# Mutating a minibinder against a bacterial fibrillin-domain protein

The target is a bacterial plastid lipid-associated protein/fibrillin conserved domain-containing protein.

Target sequence: MRNFPDINEIKLLEKNSQKNGSGIVHEELLGIWKFKYVWGKESDEIKNIPSSILQVLSATLELKSKNKEDQINFEIKNSINFGLLNITFIGRAELKGLRPLLAFYFEELKISISNLPIFNKKLKKPEDKKMPFFSLVGISTKDNWLCARGRGGGLAIWVKS

Starting minibinder: EEESSDSREEMEEQLEDVEEDLEEMEESGLISRENIEIILLLIKFLLQLNWRIFDFDDDDDDDDYEEYLEYVEDDDDDE

Every structure and outcome here is computed, and none has been measured.

## D64S

The binder's D64, in helix 3, forms a salt bridge with the target's R99, hydrogen-bonds to S135 and rests on F133, close to the negatively charged E14.

Serine is predicted to be neutral, so the starting sequence remains the working design. S64 keeps only the F133 contact. Relief from repulsion by E14 may offset the lost polar interactions.

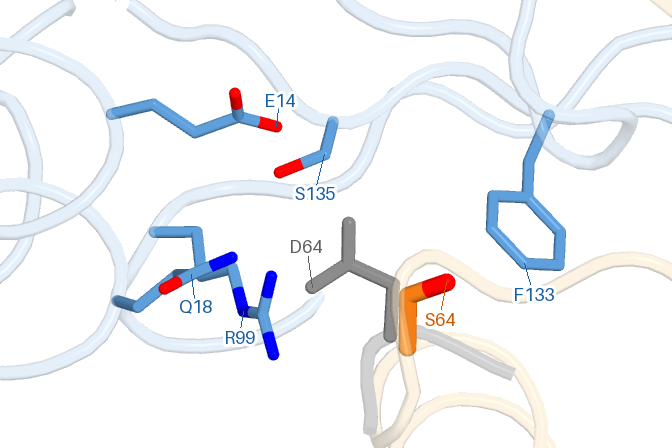
D64S beside the target's E14, R99, F133 and S135, with the old side chain in gray, the new one in orange and target residues in blue. In every panel, a dashed line is a polar contact in that particular model; the text goes by what most predictions agree on, which may be fewer bonds.

## I38A, L42E and F56Y

In binder helix 2, I38 lies against the target's F82, and L42 sits among L57, I80, F82 and I87. The binder's loop residue F56 only grazes target R151.

This candidate underperforms in silico and is dropped. It yields no reliable bound structure. A charge in the greasy patch around position 42 is a plausible cause, though the mutations are not tested separately.

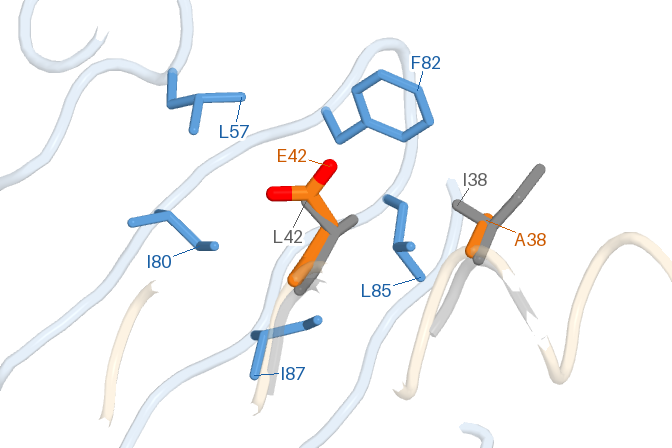
L42E and I38A with the target's L57, I80, F82, L85 and I87.

## L47A, R52Y and Y68L

Binder L47, in helix 2, touches target F89, while R52 in the loop just reaches target K47 and G154. In helix 3, Y68 contacts the target's K96, L101 and F133 and hydrogen-bonds to the D128 backbone.

Predicted affinity is essentially unchanged, and the working design stays. A47 hardly reaches F89 and L68 retains only L101 and F133, but Y52 settles against target K47 and I49. Gains and losses may cancel.

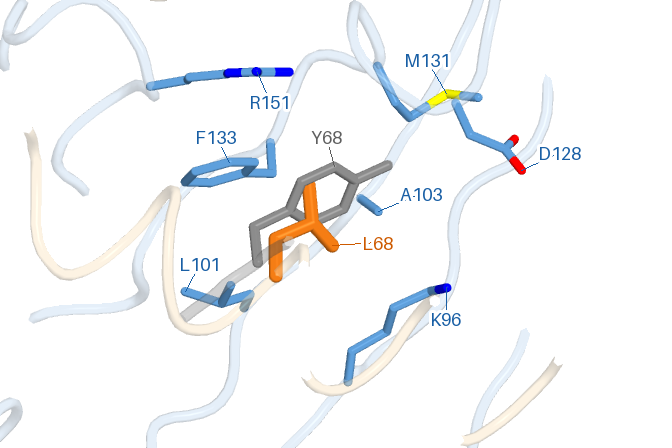
Y68L with the target's K96, L101, D128 and F133.

## L42F, Y65S and Y68H

Binder L42 occupies the hydrophobic patch around target I80. In helix 3, Y65 and Y68 both lean on target F133 and hydrogen-bond to the backbone of K129 and D128, respectively.

The combination is predicted to be deleterious and is set aside. The model cannot place this binder with confidence. Crowding at position 42 or the loss of the tyrosines could be responsible.

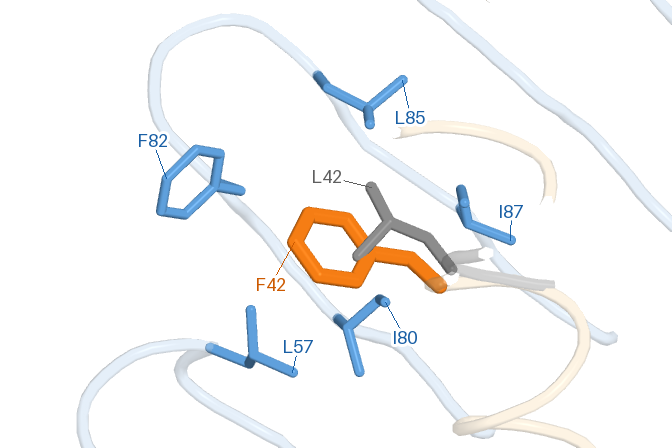
L42F among the target's L57, I80, F82 and I87.

## E73D

E73, in binder helix 3, has no consistent partner on the target.

Shortening it is predicted to be neutral, and the mutation is not kept. D73 forms a salt bridge with target K129, while binder I53 loses its backbone hydrogen bonds to R151 and G152. A new ion pair need not bring a net gain.

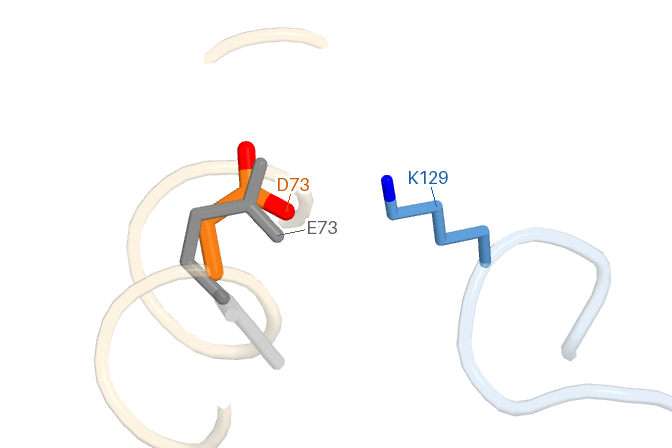
E73D next to the target's K129.

## L46Q, N50M and R52G

In binder helix 2, L46 lies across the target's strand residues N78, S79, I80, I87 and F89, while N50 only brushes N78 and F106. Binder R52 has glancing contact with target K47 and G154.

Predicted affinity rises sharply, and this candidate becomes the working design.

The binder shifts on the target. Q46 hydrogen-bonds to the N78 side chain and to the backbone of N78 and I87, while still touching I80, I87 and F89. M50 reaches L61, N78, F104, F106 and F134, and G52 makes a backbone hydrogen bond with G154.

Each change makes chemical sense: an amide satisfies polar groups on the strands, methionine fills a largely aromatic pocket, and glycine may let the loop approach closely. Their individual shares cannot be separated here.

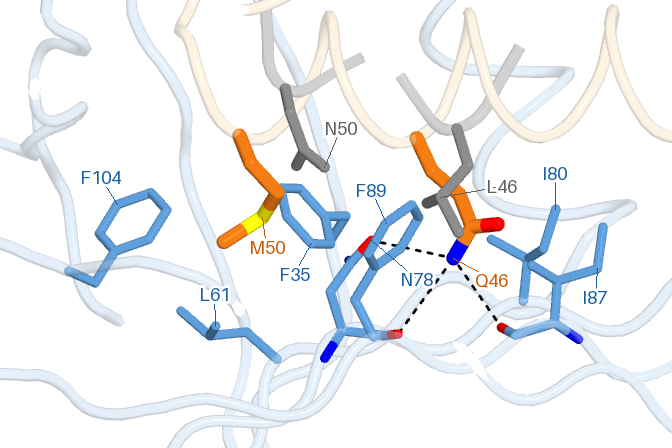
L46Q and N50M with the target's F35, L61, N78, I80, I87, F89 and F104.

## F56A

In the working design, the binder's loop residue F56 makes no lasting contact with the target.

Alanine is predicted to strengthen binding and is carried forward. A56 has no partner either, but binder W51 now lies against target R151, and binder D58 engages G40 and the K41 backbone. Removing an unused ring may help the loop settle.

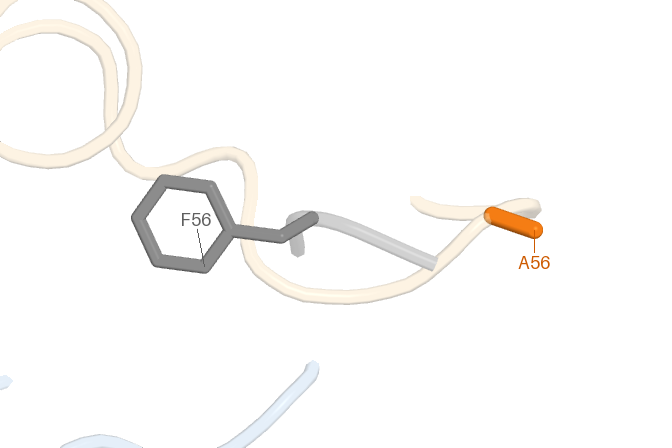
F56A, with the old binder laid onto the new pose and no target residue near enough to draw.

## S7W

S7, near the start of binder helix 1, hydrogen-bonds to target R151.

With tryptophan, predicted affinity is lower, so serine stays. W7 rests on R151 and G152 without that bond, and binder D59 loses its salt bridge to target K41. The large ring may disturb the neighboring polar network.

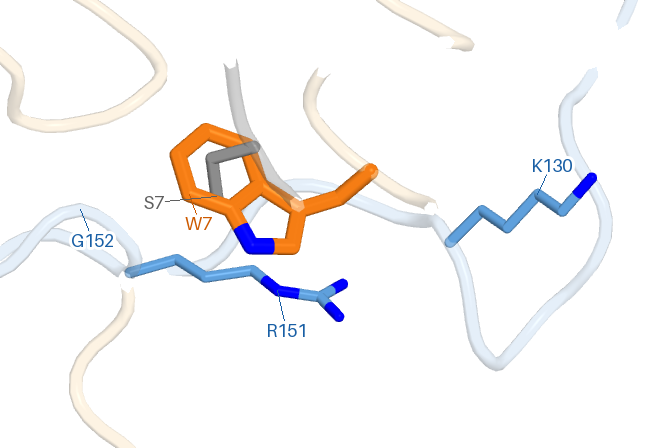
S7W with the target's K130, R151 and G152, the old binder laid onto the new pose.

## Q46M

Binder Q46 hydrogen-bonds to the target's N78 side chain and to the backbone of N78 and I87.

Methionine is predicted to weaken binding greatly and is discarded. M46 covers N78, S79, I80, I87 and F89 but forms none of those bonds. Since the side chains are similar in size, this suggests that the amide matters more than extra hydrophobic contact.

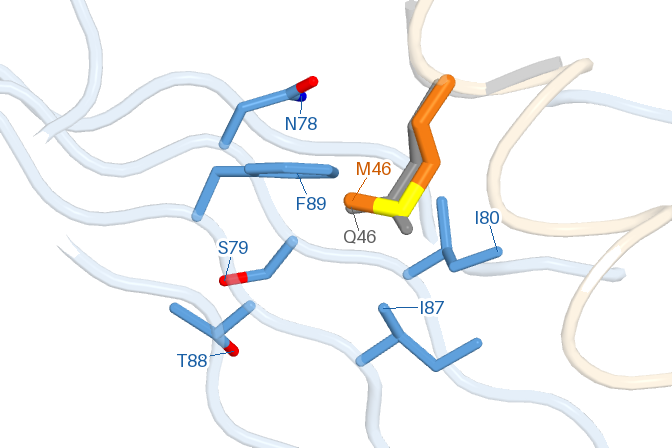
Q46M against the target's N78, S79, I80, I87 and F89.

## E10D, F54L and D58E

E10, in binder helix 1, touches target K130. In the binder's loop, F54 nestles against V38, W39 and G154, while D58 contacts G40 and hydrogen-bonds to the K41 backbone.

The candidate underperforms badly in silico, leaving the working design unchanged. D10 and E58 form salt bridges with K130 and R151, respectively, but L54 only skims G40 and I49. The new ion pairs apparently cannot replace the loop's former fit.

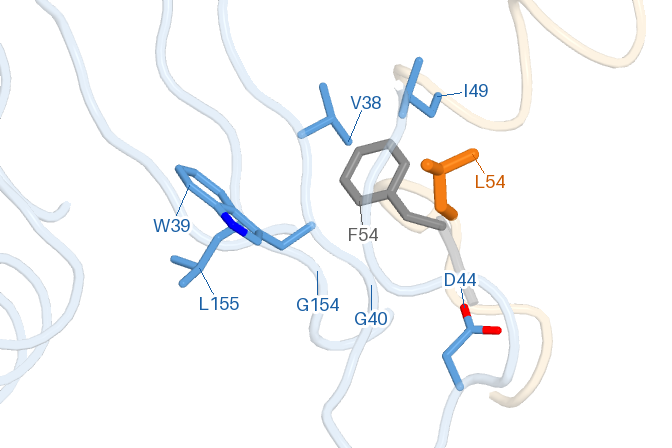
F54L with the target's V38, W39, G40, I49 and G154.

## W51F

W51, at the end of binder helix 2, lies on the target's M131, P132 and R151. Its backbone hydrogen-bonds to R151 and G152.

Predicted affinity falls steeply, and tryptophan is retained. F51 touches only P132, and the backbone bonds disappear, as does the one between binder G52 and target G154. The larger indole probably holds this stretch of backbone in position.

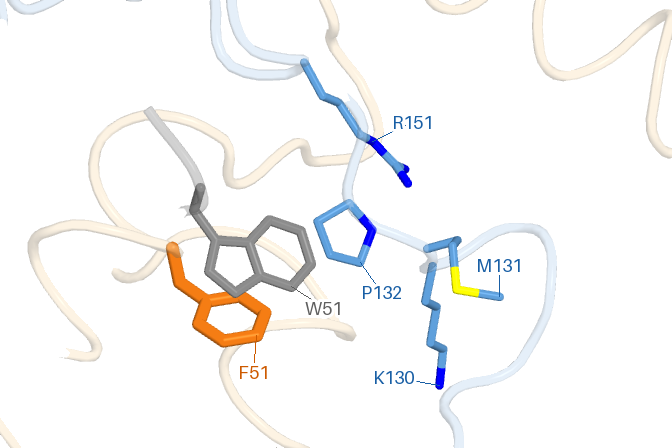
W51F beside the target's M131, P132 and R151.

## Q46E

The amide of binder Q46 bonds with target N78 and I87, amid the hydrophobic I80 and F89.

Glutamate is predicted to be deleterious and is not adopted. E46 still hydrogen-bonds to the N78 side chain, but trades the N78 and I87 backbone bonds for one with S79. A carboxylate cannot donate hydrogen bonds as an amide does, and its charge is probably costly to bury.

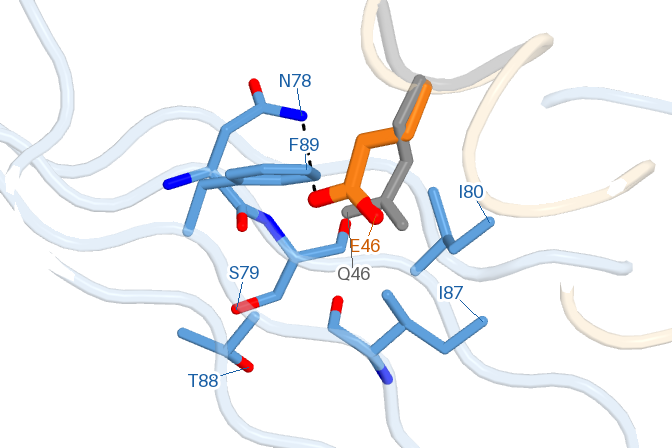
Q46E with the target's N78, S79, I80, I87 and F89.

## W51F, D62T and D75E

Binder W51 spans target M131, P132 and R151, whereas D62 and D75 in helix 3 have no regular partners.

Predicted affinity is much lower, and none of the mutations is kept. F51 contacts F106 and P132 without the backbone bonds, and T62 scarcely reaches R151. E75 pairs with target K96 but sits near the like-charged E94. W51F alone could account for the drop.

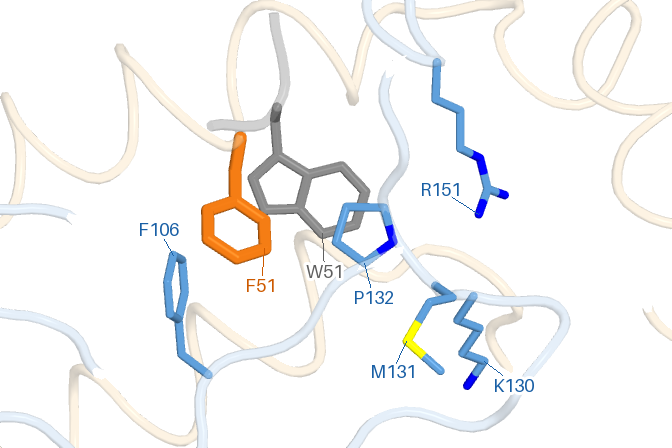
W51F with the target's F106, M131, P132 and R151.

## W51F, D60E and D62T

Binder W51 is backbone-bonded to target R151 and G152. The loop residue D60 forms a salt bridge with R151 and a backbone hydrogen bond to K41, while D62 has no stable contact.

This set is predicted to weaken binding and is also dropped. F51 again touches F106 and P132, and neither E60 nor T62 holds a partner. The contacts do not explain why the penalty is milder than for W51F alone.

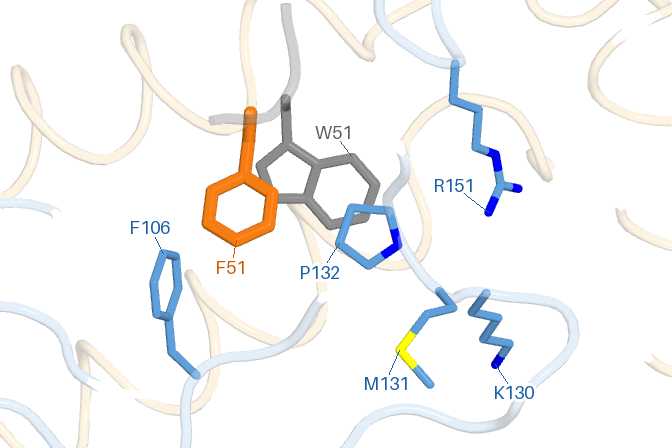
W51F near the target's F106, K130, M131, P132 and R151.

## M25Q, W51F and Y68F

M25, in binder helix 1, leans on target F119, and W51 covers M131, P132 and R151. Binder Y68 sits among K96, L101, A103 and F133 and hydrogen-bonds to the D128 backbone.

Predicted affinity falls a long way, so the working design stands. The binder moves, and Q25 exchanges F119 for a hydrogen bond to the I118 backbone. F68 keeps most of its packing but loses D128, and F51 lacks the backbone bonds. With W51F present, the cost of the other mutations is unclear.

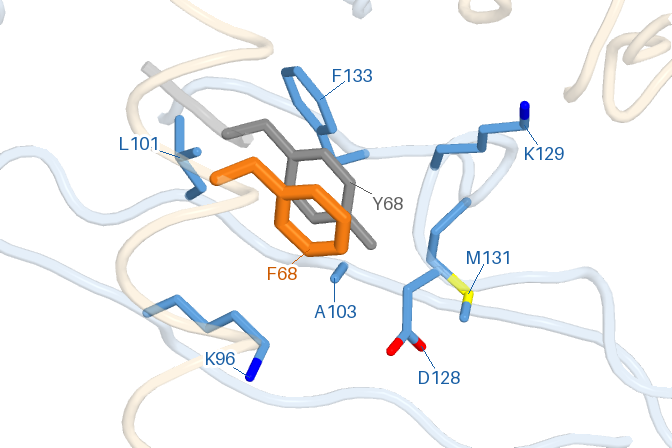
Y68F among the target's K96, L101, A103, D128, M131 and F133.

## S7R, E10A and Q46D

Binder S7 hydrogen-bonds to target R151, E10 touches K130, and Q46 bridges the strands carrying N78 and I87.

Together the mutations are predicted to be deleterious and are left behind. R7 puts a positive charge beside R151, while A10 still touches K130. D46 bonds to the N78 side chain and contacts I80, but misses I87 and F89. Both repulsion and the short, charged side chain at position 46 may contribute.

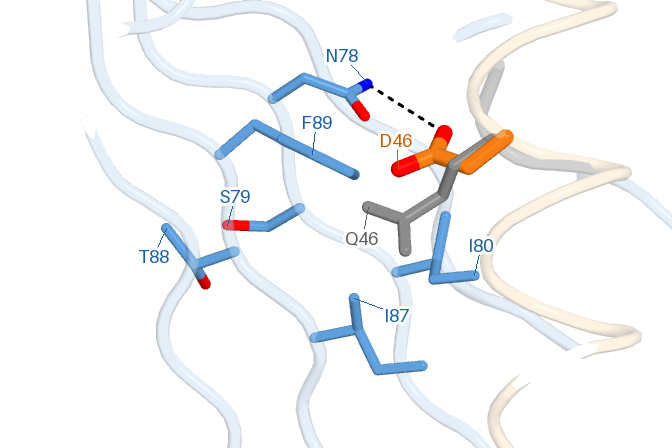
Q46D with the target's N78, I80, I87 and F89.

## L47I

Binder L47 rests against the ring of target F89.

Its isomer is predicted to weaken binding substantially, so leucine stays. I47 hardly meets F89, the binder shifts, and its S7 and E10 lose target R151 and K130. Alanine also lost most of this contact in an earlier, neutral combination on the starting design, so isoleucine's branching near the helix backbone may be the larger problem.

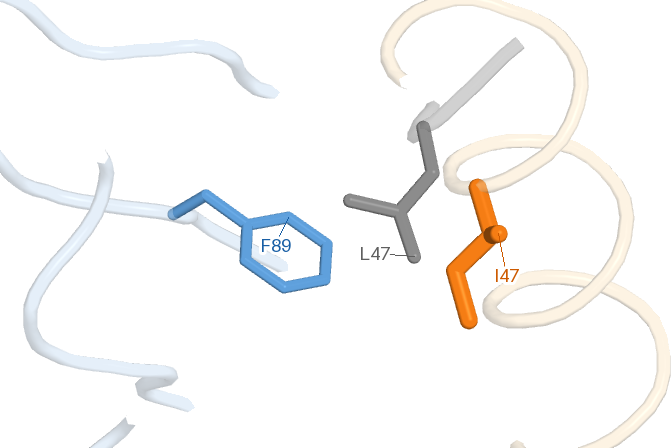
L47I next to the target's F89.

## L49Y

L49, in binder helix 2, fits against the target's F35 and L54.

Tyrosine underperforms in silico and is not carried forward. Y49 contacts target P50 instead, the binder is repositioned, and its Q46 loses the bonds to the N78 and I87 backbone. The ring is probably too bulky for leucine's place.

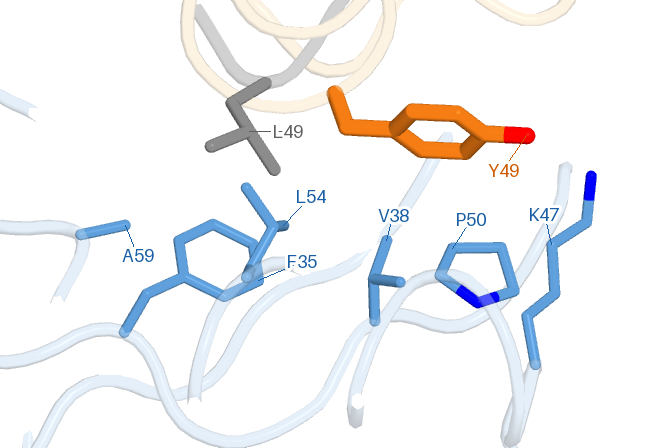
L49Y with the target's F35, P50 and L54.

## L22M, I31E and L47F

L22, in binder helix 1, touches target F119. The binder's loop residue I31 grazes I118, and L47 contacts F89.

Predicted affinity is far lower, and the candidate is dropped. M22 adds target I111, E31 skims I113 and I118, and F47 keeps F89, although binder I43 loses it. Crowding around F89 or a charge near the isoleucines could be at fault, but the contacts single out neither.

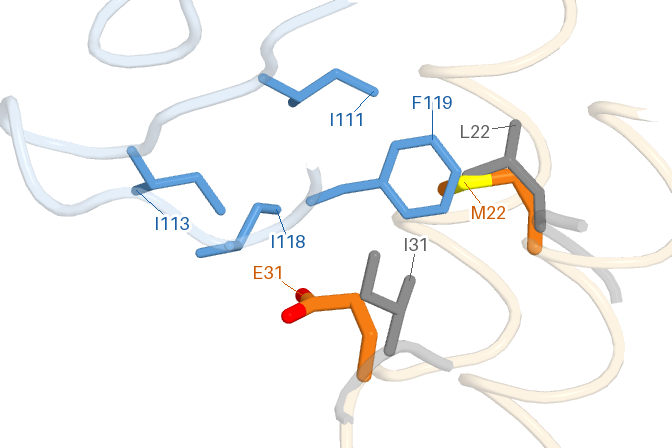
L22M and I31E with the target's I111, I113, I118 and F119.

## The final design

The best design carries L46Q, N50M, R52G and F56A. It far outperforms the starting sequence in silico, and its interface is modelled with confidence.

Final sequence: EEESSDSREEMEEQLEDVEEDLEEMEESGLISRENIEIILLLIKFQLQLMWGIFDADDDDDDDDYEEYLEYVEDDDDDE

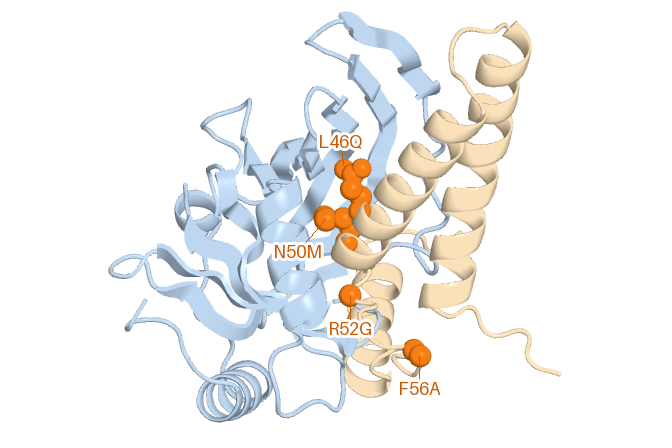
The final complex, with the target in pale blue, the binder in pale orange and the side chains that differ from the start as orange spheres.

## What this target wants from a binder

The predictions favor a hydrophobic helix 2 with a well-placed amide. Glutamine at binder position 46 bonds with target N78 and I87, and both methionine and glutamate do worse there. Leucines suit positions 47 and 49, against target F89 and F35. The best model also has L42 in the I80 patch and M50 in the F104 and F106 pocket, although neither was tested alone.

Where that helix ends, the models prefer tryptophan at 51 and a small residue at 56. The favored loop also has G52 against the target's G154 backbone and F54 on V38 and W39, with support only from combined mutations.

On the flanks, a small polar residue at binder position 7 suits target R151. Helix 1 covers target F119 and pairs acidic side chains with K121, while the helix 3 tyrosines lie around target F133 and L101.

The predictions argue against burying charge along helix 2, enlarging position 7 or 49, putting isoleucine at 47 and shrinking W51. Extra salt bridges at the edges bring no predicted gain in the candidates that add them.